Minibinder edits against an antitoxin SocA-like Panacea domain protein

The binder covers a surface of aromatic and aliphatic side chains mixed with charged ones, formed by several helices and the neighboring loops. The target is an antitoxin SocA-like Panacea domain-containing protein from a Candidatus Verstraetearchaeota archaeon, and the binder is a helical protein of 82 residues. All structures and binding outcomes here are computed, and none has been measured.

Target sequence: MGCLPFYEKLELSRKARSLASVLKAVGIRLSVESFEDRLRAQKVVYMLQLHKEFRRYLDFDFSMFLYGPYSPELAHVYYHMLKEVRELAEVSFSTSALAYARDVDAMSTEKLEVLATLAEAMKVNRGACEEEIVKVVHELKPRYSLEKLHRYLLSLKSLAKKYDLAL

Starting binder: MKKKKVLLEEIKKKIKELSKELGLDSSPFIKYMNKLDDDKVVKILKKDIFYQLESDELYDNMSDSAKKIIEEIKELIKEVKK

Predicted starting complex, target first:
């Protein structure tokens, strides 16, 4: 009984240190002051975890909700732990992984949200065709036409091919 | 009126019902919420989840059942003391 809270605190502390170390190494700054900033933080970390080099350090568990993939574990980290990290781990990334992080950081929050939602929909619905994935995401994001979501899906697939992302 | 713990468990149940209505799997979300101290859960609910539920663009396209569940969750979140 007492051991579970302790191990969970150690695990979250490790995840916080890893996140701080990764963000420093790739030059990404995350604001978490507004809801919009926190939405963006969720999508940036989700998108980074699609790349195998980032998955070596980042292992937040995401599930689909109203604005796409969301991790309460990551929320705990950005609310309570990230600013308190004092010692960074040494992390290293290939030139390609650094370029990927720059591309992710350059995207609008809107684009990140849509791409992350499409990626999570593909993960959850293994084997579904593109039309089925687009329809699933359309139900969560009805302001986007099916055609526009399909263009975003093609963009996501192009990005995944360029950087060898796990879709 | 109600104890914080009882309200948080009711909210988690309603989130599972909403997710099921929307065809989503809430199991990973609920699993991690169950590992957090109650005060941390309250912060996530009030600062992240509540604002997601406030989305007009999703709300307008939901079934009456999903809308009812959303309103119930929002009221429960408001009732929880910090």

The binder's third helix lies across target Phe35, Arg38 and the stretch from Phe65 to His80. Its second helix sits by target Pro72, and its fourth reaches target Leu140 to Arg143. Each variant is made from the best design so far and compared with it.

L24F+D48L changes binder Leu24, a loop residue against target Met64 and Phe65, and binder Asp48, which forms a salt bridge with target Arg38 and hydrogen bonds with Tyr70, Tyr78 and Tyr79. Predicted binding under these edits is severely impaired, and the variant cannot be placed reliably on the target. Leucine cannot replace the carboxylate's polar bonds, which is the likely cause, though the bulkier Phe24 may contribute.

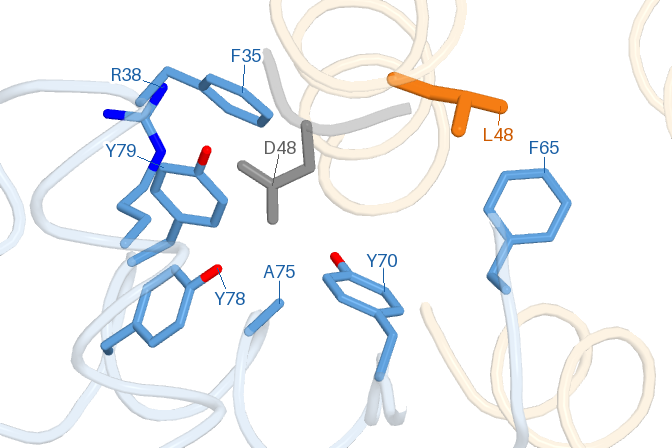
D48L laid onto the earlier design's pose near target Arg38, Tyr70, Tyr78 and Tyr79, with the old side chain gray, the new one orange and the target's residues blue. These views use one predicted model apiece and draw its polar contacts as dashes; the text goes by what most predictions agree on, which may be fewer bonds.

K47G removes a third-helix lysine that lies against target Tyr79 while its backbone hydrogen bonds to target Arg38. When it is applied, binding is expected to weaken greatly. The backbone bond survives, but the Tyr79 contact goes. Glycine probably costs both that packing and some stability in the helix.

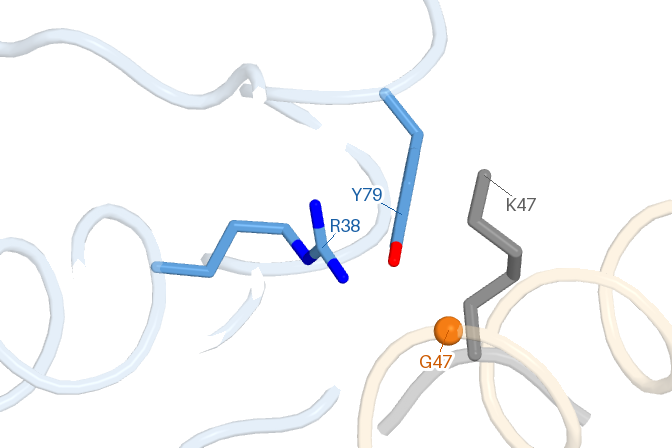
K47G beside target Arg38 and Tyr79.

P28K+K43T replaces binder Pro28, which touches target Ser63 from the second helix, and binder Lys43, which rests on target Tyr79. Relative to the starting design, the pair strengthens the predicted association, and this variant becomes the best design so far. Lys28 only grazes target Asp61, Phe62 and Ser63, Thr43 stays on Tyr79, and binder Tyr32 loses its hold on Asp61. Removing a proline may relax the helix, but the contacts do not explain the gain, and neither edit can be credited alone.

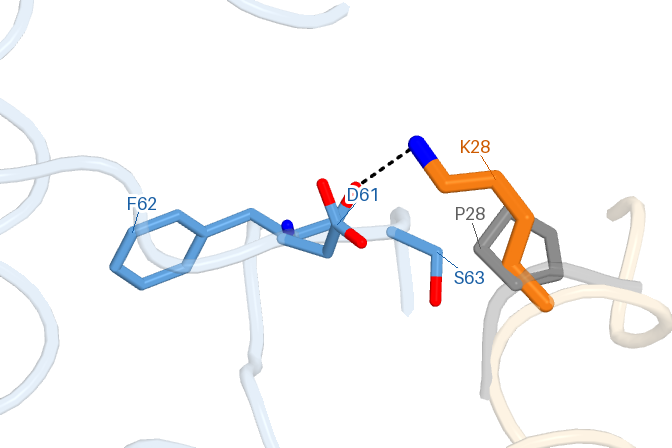
P28K near target Asp61, Phe62 and Ser63.

Y32F takes the hydroxyl off binder Tyr32, which now sits against target Leu12, Pro72 and Glu73. Predicted binding is improved, and the edit is carried forward with P28K+K43T. Phe32 keeps those neighbors and adds target His76, although binder Gln52 loses its hydrogen bond to the backbone of target Tyr67. With its bond to Asp61 already gone, the hydroxyl may have been a polar group without a useful partner.

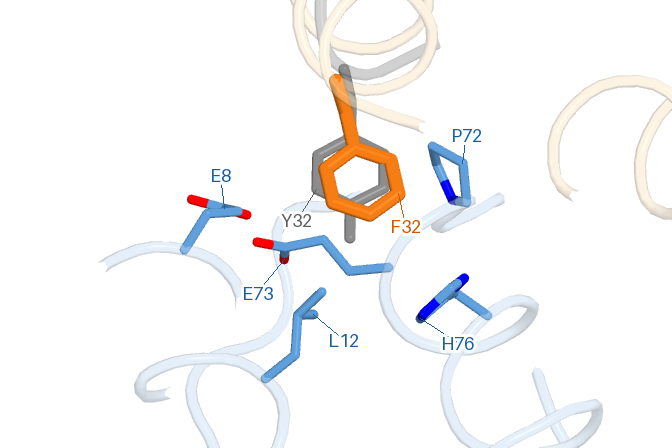
Y32F among target Leu12, Pro72, Glu73 and His76.

L24Q+S55D alters two binder loop residues, Leu24 on target Met64 and Phe65, and Ser55 on target Tyr67. With these edits, modelled binding stays about the same, and they are not kept. Both new residues retain the old neighbors, and Gln24 adds a hydrogen bond to the backbone of target Leu66. That bond may offset packing lost by binder Gln52 and Leu58.

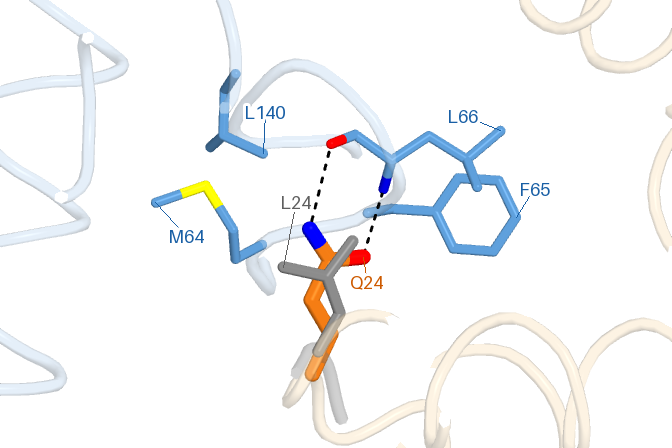
L24Q beside target Met64, Phe65 and Leu66.

E57N shortens binder Glu57, which lies along target Lys141, Pro142 and Arg143, pairing with the arginine's charge and hydrogen bonding to its backbone. The edit leaves the predicted association essentially unaltered and is set aside. Asn57 only brushes Pro142 and Arg143, while binder Ser55 gains a hydrogen bond to target Tyr67. The salt bridge seems dispensable, perhaps because water competes for charges at the rim.

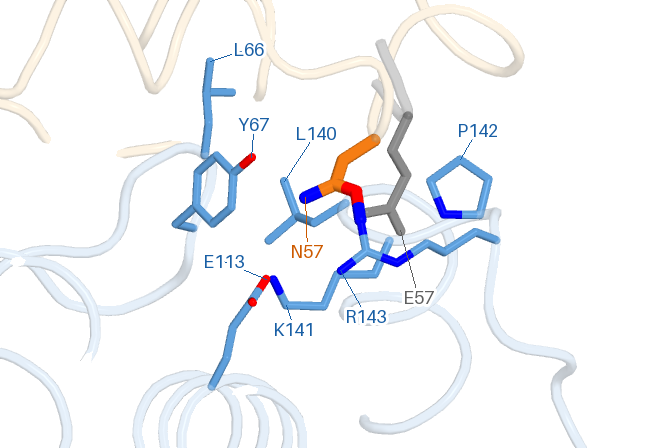
E57N near target Lys141, Pro142 and Arg143.

L58H changes a fourth-helix leucine that rests between target Leu66 and Leu140. Predicted binding is preserved, with no gain to carry forward. His58 still meets Leu66 and now hydrogen bonds to the backbone of Leu140, plausibly trading some hydrophobic packing for a polar contact of similar worth.

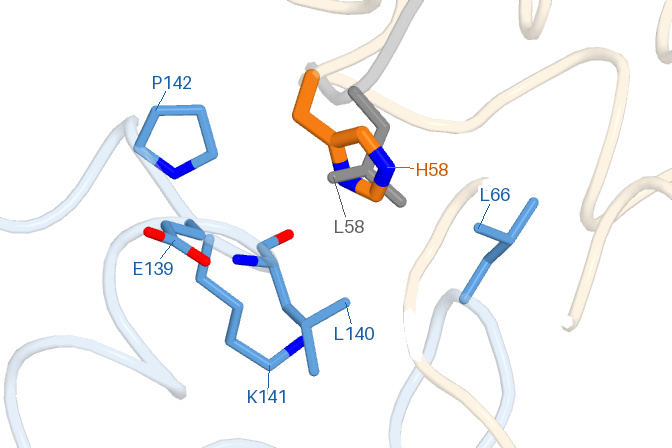
L58H beside target Leu66 and Leu140.

K40E reverses the charge of binder Lys40, which lies against target His76 and His80. When it is applied, modelled binding persists largely unchanged, and the lysine stays. Glu40 touches His76 but not His80, suggesting that neither the positive charge nor the His80 contact is essential.

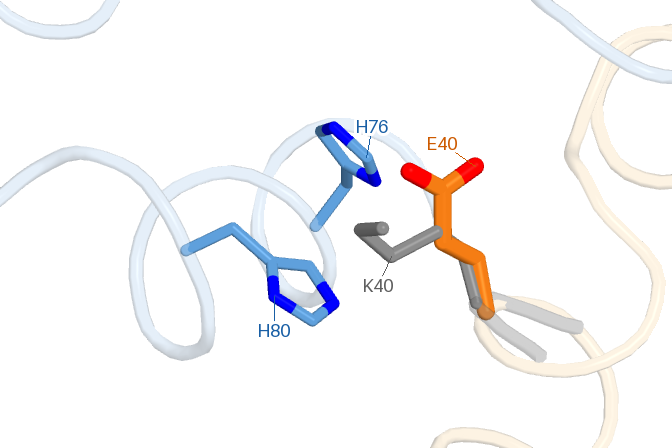
K40E by target His76 and His80.

D25Q+Y51V edits binder Asp25, a loop residue just within reach of target Ser63, and binder Tyr51, which sits on target Phe35. The pair weakens the predicted association and is dropped. Gln25 skims Ser63 and Met64, and Val51 still meets Phe35. Valine's branched side chain is poorly suited to a helix, but the contacts show no clear cause, and either edit could be responsible.

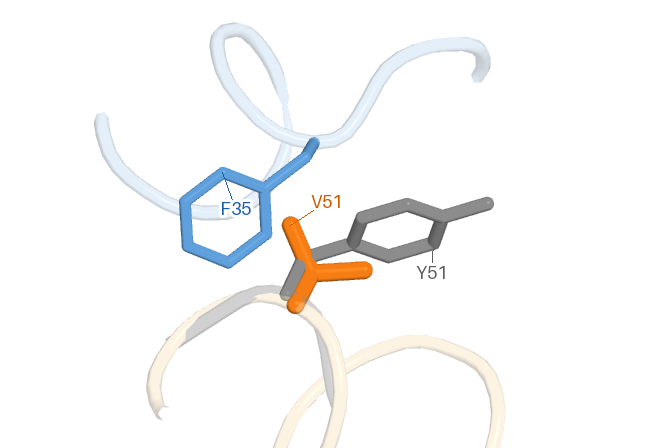
Y51V next to target Phe35.

E57Q neutralizes binder Glu57, the salt-bridge partner of target Arg143, without shortening it. Predicted binding holds about level, so the glutamate remains. Gln57 lies against Arg143 and hydrogen bonds to target Glu113 and Lys141. Together with the asparagine result, this suggests that the site accepts a polar residue with or without a charge.

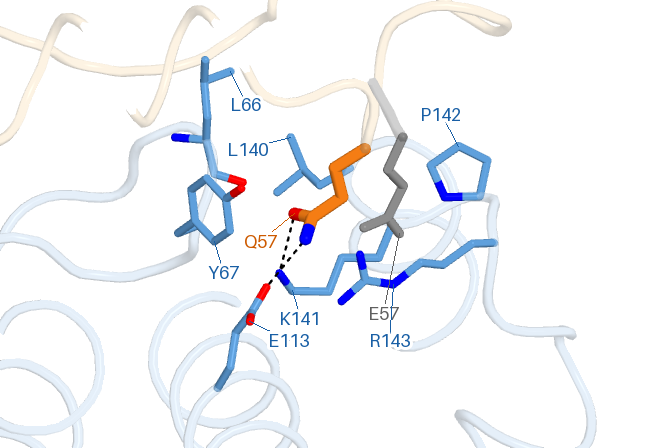
E57Q among target Glu113, Lys141 and Arg143.

F29I+D48I replaces binder Phe29, which packs against target Tyr70 and Pro72, and binder Asp48, the partner of target Arg38 and the nearby tyrosines. With both applied, binding is expected to weaken drastically, and no dependable bound arrangement emerges. As with Leu48, a hydrocarbon probably leaves the target's polar groups unsatisfied. The loss of the Phe29 ring may add to the damage, since the two edits are not separated.

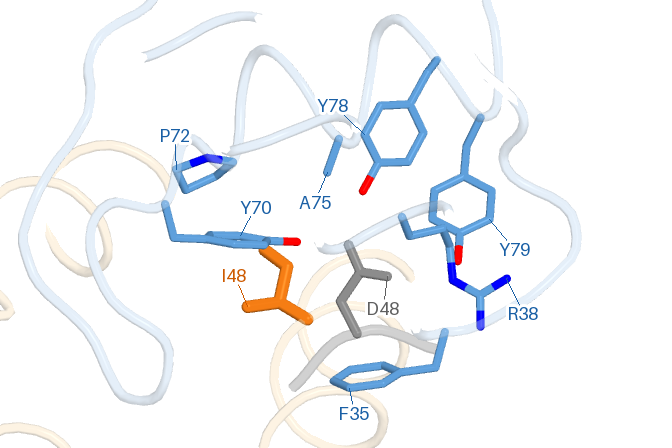
D48I near target Arg38, Tyr70, Tyr78 and Tyr79.

K40L puts a hydrophobic residue in place of binder Lys40, beside target His76 and His80. It weakens the predicted association and is not kept. Leu40 touches both histidines and adds target Tyr79, while binder Phe32 slips off His76. Since glutamate is tolerated here, the position may prefer a flexible, polar side chain, and extra packing does not appear to compensate.

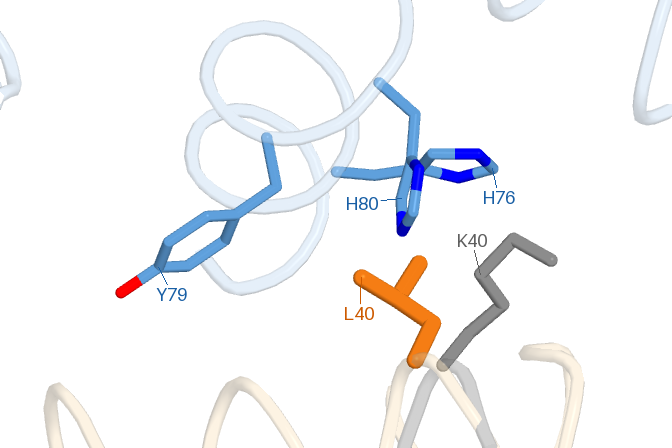
K40L against target His76, Tyr79 and His80.

L53A+N61S shrinks binder Leu53, which rests on target Leu66, and binder Asn61, which rests on target Pro142. Predicted binding is impaired, and both edits are discarded. Ala53 has no lasting contact with the target, and Ser61 hardly reaches Pro142. Lost packing at either site could account for the decline.

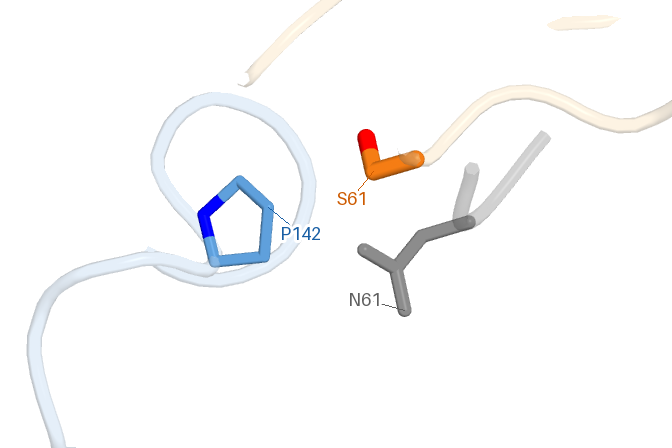
N61S near target Pro142.

Y51N swaps the ring of binder Tyr51, on target Phe35, for a small amide. Modelled binding stays much the same, and the tyrosine is retained. Asn51 still contacts Phe35, so an aromatic ring seems unnecessary. Asparagine also favors helices only weakly, which makes ring loss and helix preference both doubtful explanations for the D25Q+Y51V result.

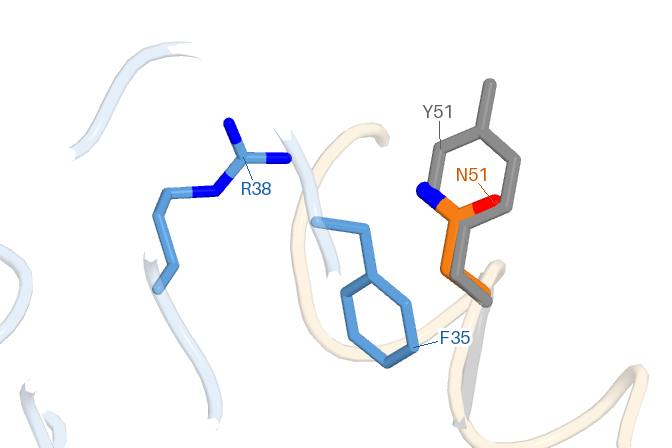
Y51N near target Phe35 and Arg38.

F32A removes the ring that binder Phe32 places against target Leu12, Pro72, Glu73 and His76. The predicted association is little altered, and the edit is not adopted. Ala32 touches only Pro72, while binder Met33 moves onto Pro72 and binder Ile44 onto target Tyr70, possibly compensating. The earlier gain from Y32F may therefore owe more to losing the hydroxyl than to how the ring packs.

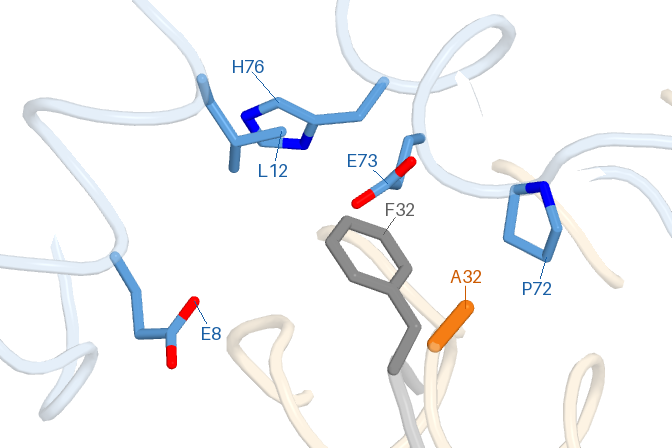
F32A among target Leu12, Pro72, Glu73 and His76.

I49V+Q52F changes binder Ile49, which lies on target Phe65 and Tyr70, and binder Gln52, which fits among target Phe35, Phe65 and Tyr67. Predicted binding is heavily impaired, and the pair is rejected. Val49 keeps its neighbors, but Phe52 only grazes Tyr67, and binder Ser55 loses that tyrosine. A rigid ring may not fit where glutamine does, although a contribution from the shorter Val49 cannot be excluded.

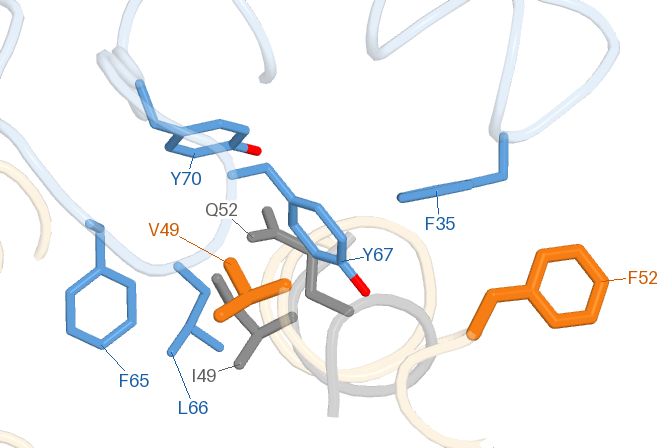
I49V+Q52F near target Phe35, Phe65, Tyr67 and Tyr70, with the old binder laid onto the new pose.

L53A by itself trims binder Leu53, the neighbor of target Leu66. When it is applied, binding is expected to weaken, so the leucine stays. Ala53 again makes no stable contact, and binder Leu24 and Phe32 lose some of their packing. The leucine pair probably helps seat the binder, and its loss could explain the L53A+N61S result without any effect from Ser61.

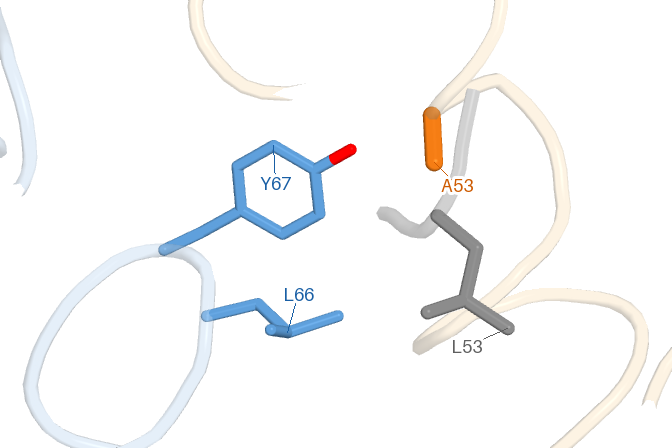
L53A beside target Leu66 and Tyr67.

K35L+T43K replaces binder Lys35, which forms a salt bridge with target Glu8, and returns binder Thr43, on target Tyr79, to lysine. The pair weakens the predicted association and is left out. Leu35 turns to target Leu4 and Tyr7, Lys43 stays on Tyr79, and binder Lys28 comes close to the like charge of target Lys123. The broken salt bridge, that repulsion or the reversion at position 43 could each be responsible.

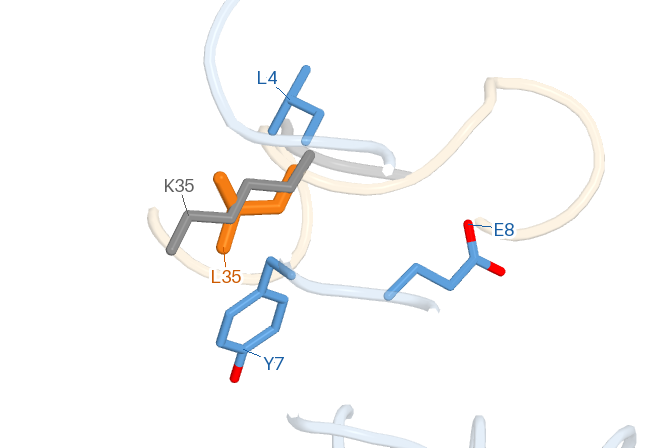
K35L near target Leu4, Tyr7 and Glu8.

The best design overall carries P28K+K43T+Y32F. It is predicted to bind better than the starting design, with a confidently modelled interface in which binder Lys28 hydrogen bonds to the backbone of target Phe62.

Final binder: MKKKKVLLEEIKKKIKELSKELGLDSSKFIKFMNKLDDDKVVTILKKDIFYQLESDELYDNMSDSAKKIIEEIKELIKEVKK

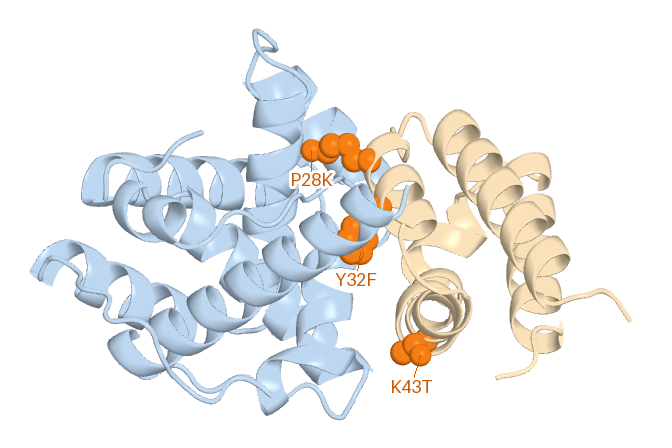
The whole final complex, with the target pale blue, the binder pale orange and the side chains that differ from the start as orange spheres.

The predictions favor a binder that holds this target mainly through its third helix. Binder position 47 needs a side chain that reaches target Tyr79, and position 53 needs enough hydrophobic bulk to meet target Leu66. Aspartate at 48, facing target Arg38, Tyr70, Tyr78 and Tyr79, appears central, as does glutamine at 52 beside isoleucine at 49, though these are only ever changed in pairs. Lys28 with Thr43 is favored, and Lys35 opposite target Glu8 is worth keeping on the same paired evidence.

Elsewhere the predictions allow more freedom. Binder position 32 takes phenylalanine or alanine, 40 takes either charge, 51 takes tyrosine or asparagine, 57 takes an acid or an amide, and 58 takes leucine or histidine. They argue against glycine at 47, alanine at 53, leucine at 40 and, less certainly, a hydrophobic residue at 48 or an aromatic ring at 52.